The surface of interest here is a patch of strands bordered by loops. The strands present methionine, phenylalanine and several histidines, while the loops are rich in proline and glycine. It belongs to a CHRD domain-containing protein from Chlorella, and the sequence we use may be just one domain of it.

Here is the target: MKAAALIGLLALGLLPHAFANEGSAVLDGSSQVPIGVNTTMTGYWNATASPDGTGVDWTLEVFDAIDVTMAHIHQGGPEDNGPVIVFLVPVGVGSAATTNTLPQLSPPASGADLVYQGRFTAADMGGPAAGNSLEQLYQLFESDGAYVNVHTSAYPNGEIRGQVEWQA

And here is our starting minibinder, 81 residues long: MVYVVDNDKESIAKAFKEAEKEAEKEDDENAWFQVTLRFKDKNGKEQEIGFPFTKRIILHIMDKNDDPESLYEFAEGMLFQ

Computed backbone of the complex, before any changes:
Amino acid sequence: MKAAALIGLLALGLLPHAFANEGSAVLDGSSQVPIGVNTTMTGYWNATASPDGTGVDWTLEVFDAIDVTMAHIHQGGPEDNGPVIVFLVPVGVGSAATTNTLPQLSPPASGADLVYQGRFTAADMGGPAAGNSLEQLYQLFESDGAYVNVHTSAYPNGEIRGQVEWQA
Amino acid sequence: MVYVVDNDKESIAKAFKEAEKEAEKEDDENAWFQVTLRFKDKNGKEQEIGFPFTKRIILHIMDKNDDPESLYEFAEGMLFQ
Repeated sequence: MKAAALIGLLALGLLPHAFANEGSAVLDGSSQVPIGVNTTMTGYWNATASPDGTGVDWTLEVFDAIDVTMAHIHQGGPEDNGPVIVFLVPVGVGSAATTNTLPQLSPPASGADLVYQGRFTAADMGGPAAGNSLEQLYQLFESDGAYVNVHTSAYPNGEIRGQVEWQA
Repeated sequence: MVYVVDNDKESIAKAFKEAEKEAEKEDDENAWFQVTLRFKDKNGKEQEIGFPFTKRIILHIMDKNDDPESLYEFAEGMLFQ
């Protein structure tokens, strides 16, 4: 086997590829299952795995929001509804909660732009993901098997939703 | 506070009503309450998920969901939406 062929494959496909173990979800009302929600609310979830493999740092931005009550990661494909596996807003019992993960329950008369930030570890995973590793969670994300959902008073089952896309 | 319920309308409504009662006594708005729902997964195995609430969240949820059917729909959304 020629060394030149092996070098050529690396040069063609992998540089300058980011290798950051990170992910995102774009949340909108049309992604709700089984019937989309007609709303101007949108959201963006962004996350980075820590270099030591112990946690995931994330940010959730929600635009034009009224009365956000909760936000979670659920297990499920893009046409499925499934159980909660990670709490984002608020974080789960025993987690190091911050004010950036508490819901705003008295928004202004028009919608607001909200920013939540937090961190979770494998110990914070629940439901069918309880006892799993973060590596198993990333595999679930890569298989299109998880979504972020934002619940509001108007839409207790969820107003905006998006599948997690993960890049190892 | 930890409440354990079966996943049905009466048990869910009772658990949230008890949480509201305890929250109304609490001066600390950051006091945590947990509502634990029990359900069977697709393999028939019982699972439990503990949902964290603060005093402020519990009181808001109960103010917006003033009947058992509405509260059950809220809890089902938490579990499966």

Everything we say about binding comes from computed structures and computed outcomes, not from measurement. Each round makes substitutions in the working design, the best so far, and is compared with it.

## Round 1: M78R/L79Q

We begin in the binder's third helix with M78R/L79Q. The starting design has no reliable placement on the target, so we cannot assign partners to Met78 or Leu79.

The variant ranks worse and is dropped. Its placement is also uncertain, leaving no contacts to explain the result.

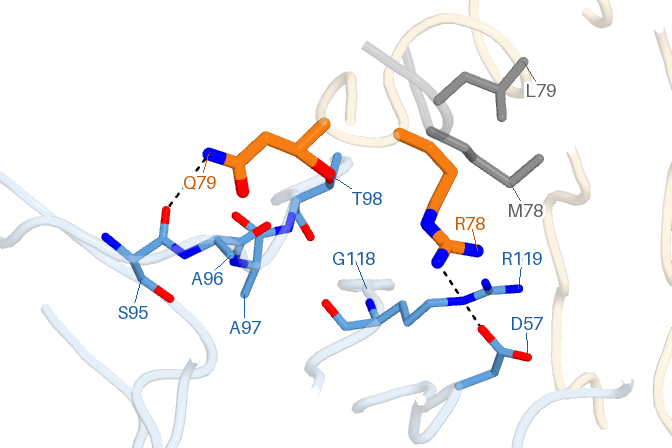
M78R/L79Q near target Ser95 to Thr98, with the old binder laid onto the new pose, old side chains gray, new ones orange and target residues blue. Each close-up shows one of several predicted models, with close polar atoms joined by dashes; the discussion ignores those that don't recur across predictions.

## Round 2: Q34E/M78V/Q81N

Q34E/M78V/Q81N changes the binder's first strand, third helix and last residue, all still without known partners.

This is a predicted gain, and it becomes the working design. Glu34 rests against target Val93, and Val78 against target Met70. The binder's Asn81 hydrogen-bonds to the target's own Asn81, touches target Asn157, and uses its backbone to bond with target Tyr147 and Asn149. A nonpolar contact and a polar anchor plausibly settle the pose, though we cannot credit any single substitution.

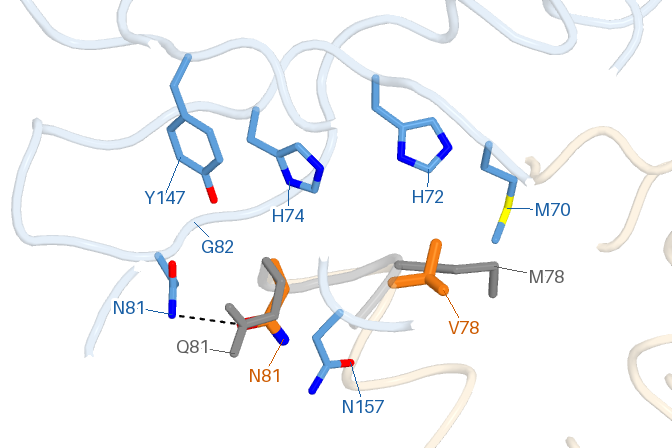
Q81N and M78V with target Met70, Asn81, Tyr147 and Asn157.

## Round 3: R56M

In the binder's second helix, Arg56 hydrogen-bonds to the backbone of target Pro103. We try R56M.

The ranking is essentially unchanged, so arginine stays. Methionine lies against target Leu105, perhaps making up for the hydrogen bond with nonpolar contact.

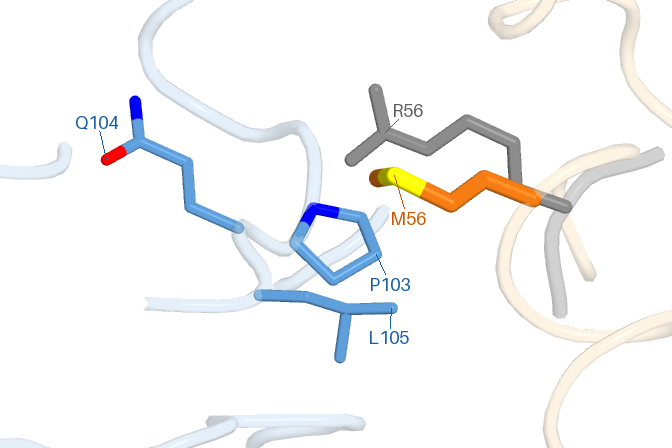
R56M beside target Pro103, Gln104 and Leu105.

## Round 4: I12V

I12V trims one carbon from the binder's first helix, at a position with no persistent target contact.

The design ranks far better, and we keep it. Val12 makes no lasting contact either, but elsewhere binder Asn30 meets target Leu105, Thr54 meets target Pro103, and Arg56 forms a salt bridge with target Asp67. Binder His60 leaves Leu105. The effect seems indirect, possibly through the binder's internal packing, and the contacts do not reveal how.

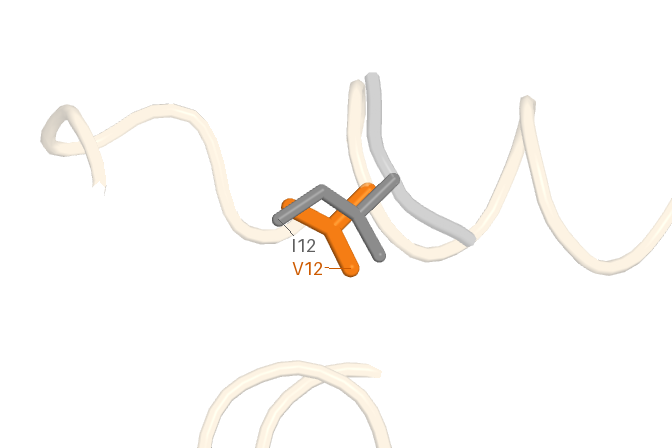
I12V, with no target residue near enough to draw.

## Round 5: I49E

Ile49, on the binder's second strand, sits against target Phe87. The substitution is I49E.

We get a large predicted loss and retain isoleucine. Glutamate only grazes target Gly127, and the contacts gained in the previous round disappear. A carboxylate is probably a poor replacement for hydrocarbon beside an aromatic ring.

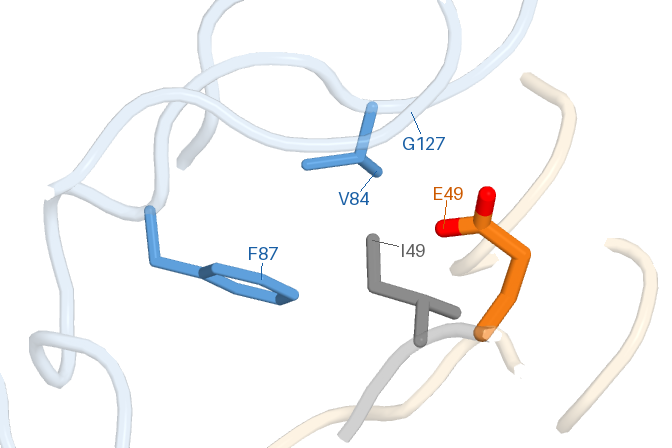
I49E with target Val84, Phe87 and Gly127.

## Round 6: F51E/L79I

Binder Phe51, on the same strand, contacts target Met70, His72, Val84 and Phe87. Binder Leu79 shares a backbone hydrogen bond with Val84. We make F51E/L79I.

The pair is computed to be strongly unfavorable and is discarded. The binder no longer has a dependable pose. Putting a charge into that largely nonpolar cluster is the likelier cause, but the branched isoleucine could also disturb its helix.

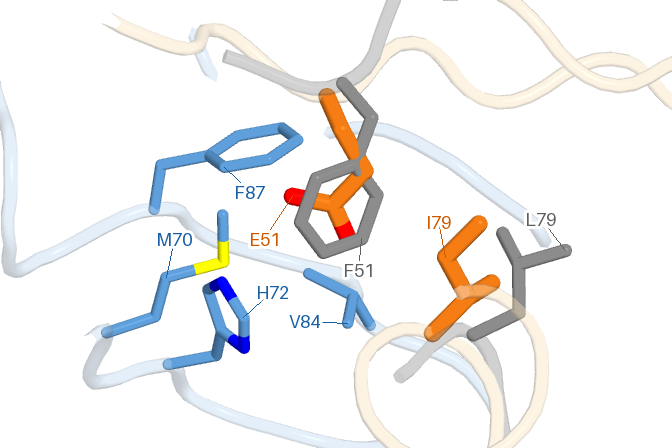
F51E/L79I with target Met70, His72, Val84 and Phe87.

## Round 7: W32L

W32L shrinks a side chain on the binder's first strand that covers target Gly92, Val93 and Ala97.

The result is about level, and the working design stands. Leucine touches target Pro90 instead. Binder Ile57 and His60 reach target Leu105, while Asn30 leaves it and Arg56 loses its salt bridge. These exchanges may cancel, and the large ring appears dispensable.

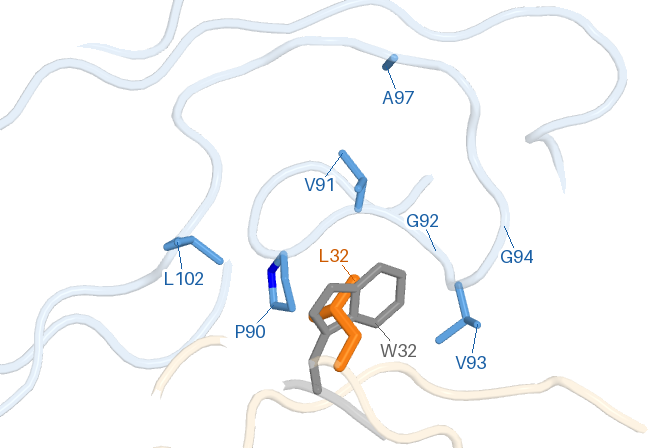
W32L with target Pro90, Gly92, Val93 and Ala97.

## Round 8: W32L/R56Q

Now we combine W32L/R56Q. Trp32 starts with the same partners, while binder Arg56 pairs with target Asp67, bonds to the backbone of Gln104 and Leu105, and leans on Leu105.

The combination ranks better, and both substitutions go forward. Leu32 contacts target Pro90 and Val93, and Gln56 stays against Leu105, joined again by binder Ile57 and His60. Since W32L alone was neutral, glutamine tips the balance, at least alongside leucine. Its shorter side chain may fit this loop more comfortably, and the salt bridge seems unnecessary.

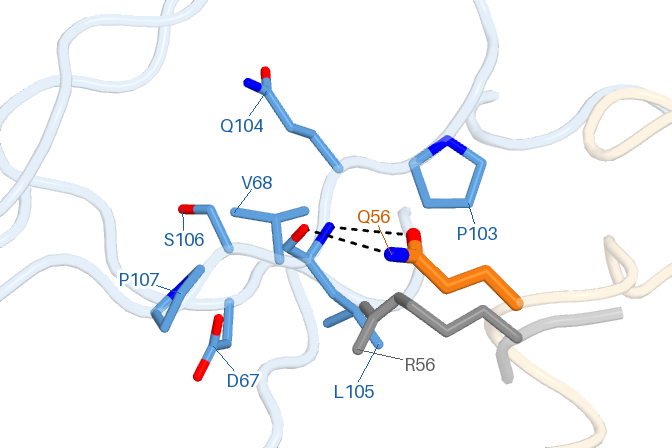
R56Q with target Asp67, Gln104 and Leu105.

## Round 9: I49E

We return to I49E in the updated design, where binder Ile49 still touches target Phe87.

Again it ranks far worse and is rejected. Glutamate now hydrogen-bonds to the backbone of target Gly127, but binder Leu79 and Phe80 lose their backbone bonds to the target, and Phe51 moves from target Met70 to Val84. The new bond apparently cannot repay the lost packing.

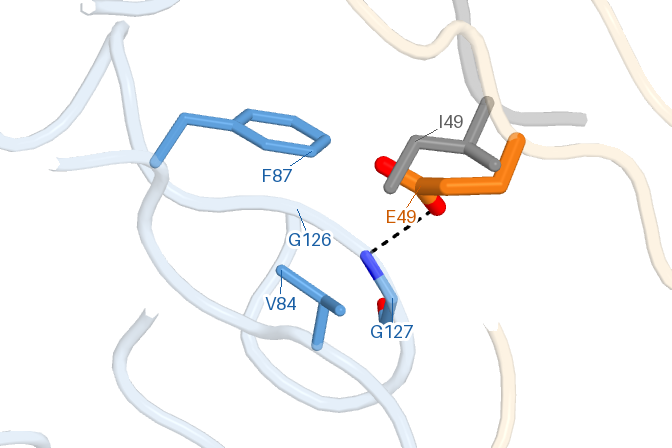
I49E with target Phe87, Gly126 and Gly127.

## Round 10: N81D

The binder's Asn81 engages target Asn81, Tyr147, Asn149 and Asn157. N81D turns its amide into a carboxylate.

The predicted loss is large, so asparagine remains. Aspartate keeps most local contacts but loses the backbone bond to Tyr147. Binder Leu79 also releases target Val84, and Phe80 leaves target Pro83. An extra negative charge at the chain's end may be costly to tuck against the target.

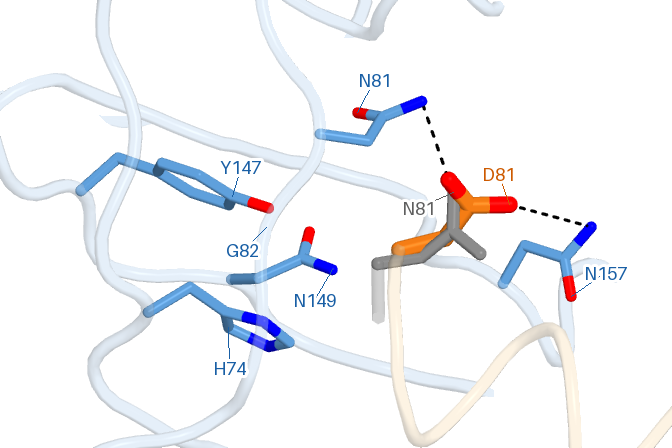
N81D with target Asn81, Tyr147, Asn149 and Asn157.

## Round 11: S11G/Q56R/F80Y

Next comes S11G/Q56R/F80Y. In the binder, Ser11 has no regular partner, Gln56 touches target Leu105, and Phe80 lies on target Pro83 while bonding backbone to backbone with Gly82.

This set is computed to be unfavorable, and we leave it behind. Arg56 and Tyr80 preserve those contacts, and Gly11 adds none, so the interface offers little explanation. Glycine could loosen the first helix, and restoring arginine may undo the earlier gain.

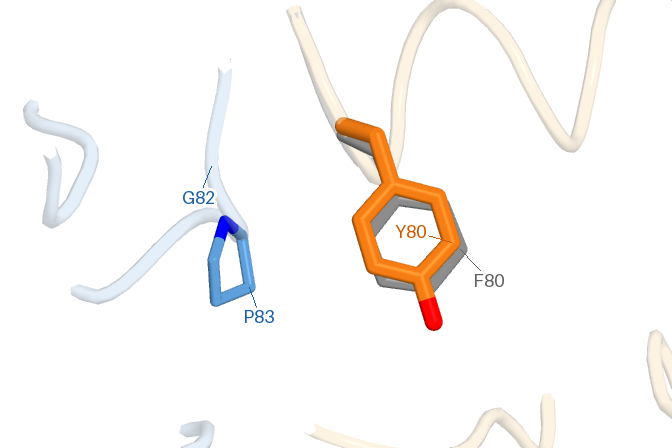
F80Y beside target Gly82 and Pro83.

## Round 12: N30W

Asn30, in a binder loop, touches target Leu102. N30W puts a much larger side chain there.

The variant ranks far worse and is not kept. Tryptophan reaches target Thr101 as well as Leu102, but binder Ile49, Thr54 and Phe80 lose their respective contacts with target Phe87, Pro103 and Gly82. Bulk at this edge may lever the binder out of position.

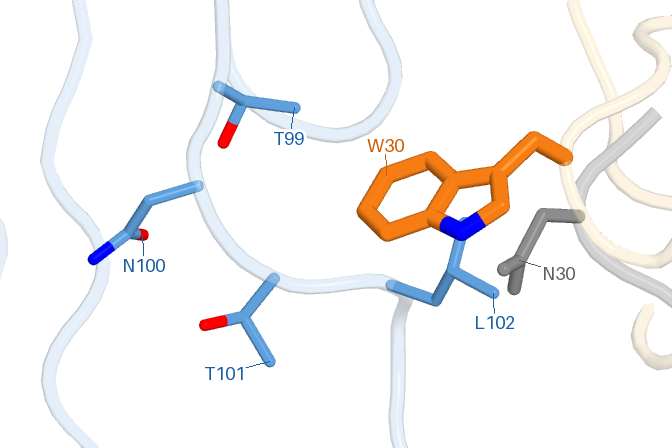
N30W beside target Thr101 and Leu102.

## Round 13: Q47H

Gln47, on the binder's second strand, has no stable contact with the target. We try Q47H.

Histidine is computed to be favorable and joins the working design. It lies against target Gly127 and Pro128 and hydrogen-bonds to the Gly127 backbone. Binder Phe39 also gains target Pro83, and Thr54 gains Leu102, although Ile57 leaves Pro103. A flat, polar ring probably suits this exposed backbone, extending the interface without sacrificing Ile49.

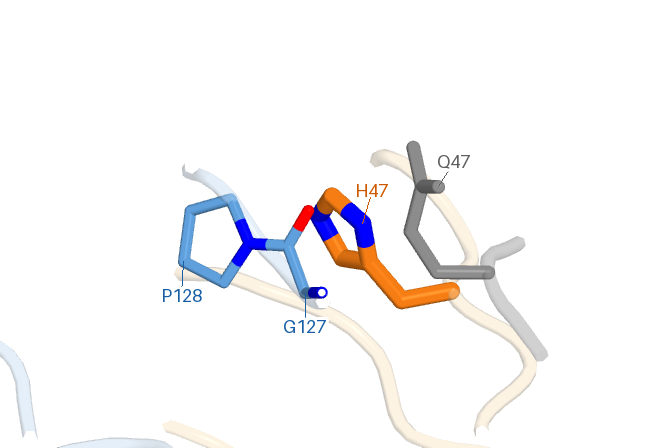
Q47H with target Gly127 and Pro128.

## Round 14: G77Q/F80V/N81S

G77Q/F80V/N81S remodels the binder's tail. Gly77 brushes target Asn157, Phe80 engages target Gly82 and Pro83, and Asn81 holds its polar network.

It ranks worse, and we keep the previous tail. Gln77 meets target Pro156 and Asn157, and Ser81 makes several hydrogen bonds, though none to target Asn81. Val80 touches Gly82 but loses both the backbone bond and Pro83. Those losses may outweigh the additions, but the substitutions cannot be separated.

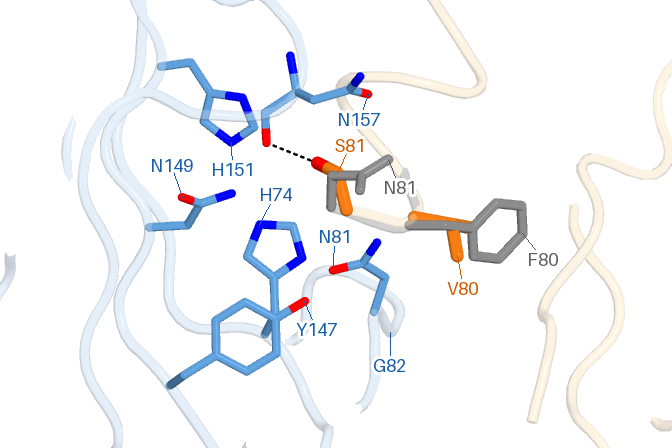
N81S and F80V with target Asn81, Gly82, Tyr147 and Asn157.

## Round 15: F80H

F80H changes only the binder ring that rests on target Pro83, next to the backbone bond with Gly82.

This is a predicted loss, and phenylalanine stays. His80 keeps the backbone bond, but both it and binder Tyr3 lose Pro83. The smaller, more polar ring probably covers proline less well.

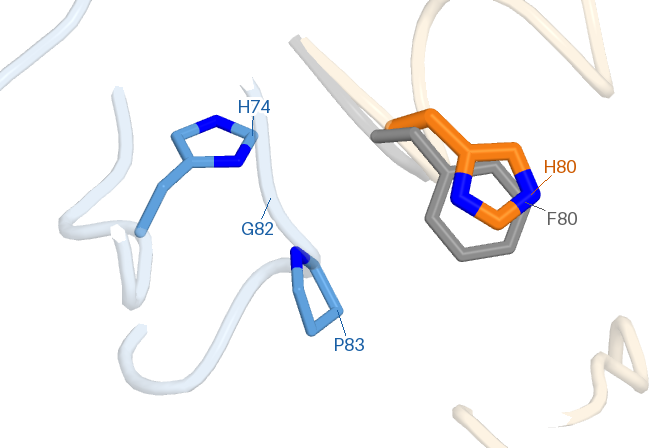
F80H with target His74, Gly82 and Pro83.

## What this target wants

The best design is the one from round 13, carrying I12V/W32L/Q34E/Q47H/R56Q/M78V/Q81N. It ranks far better than the start, and its interface is confidently predicted.

Its sequence is: MVYVVDNDKESVAKAFKEAEKEAEKEDDENALFEVTLRFKDKNGKEHEIGFPFTKQIILHIMDKNDDPESLYEFAEGVLFN

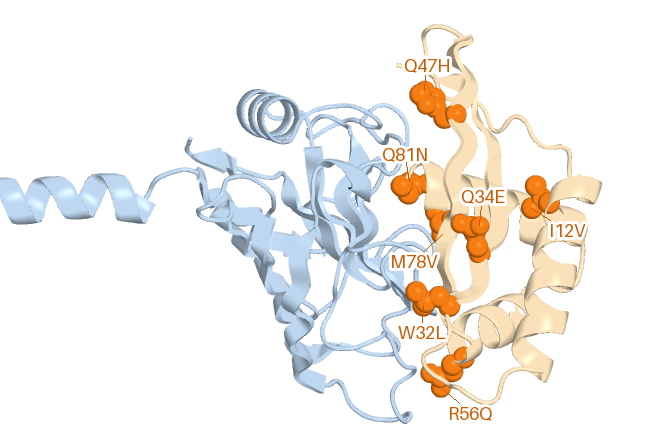
The final complex, with the target pale blue, the binder pale orange and side chains that differ from the start as orange spheres.

The predictions favor a nonpolar center, with binder Ile49, Phe51, Pro52, Phe53 and Val78 covering the patch around target Met70, His72 and Phe87. At the binder's tail, they favor phenylalanine at 80 over target Pro83, backbone bonds to target Gly82 and Val84, and a neutral asparagine at 81.

Around the rim, the preferred binder residues are histidine at 47 against target Gly127 and Pro128, and glutamine at 56 beside target Leu105, with leucine sufficient at 32. Valine at 12 is strongly favored despite lying outside the interface.

The predictions argue against acidic residues at binder positions 49 and 81, and probably 51, against tryptophan at 30, and against histidine at 80. Added contacts appear most useful when they leave the central packing and the tail's hydrogen bonds intact.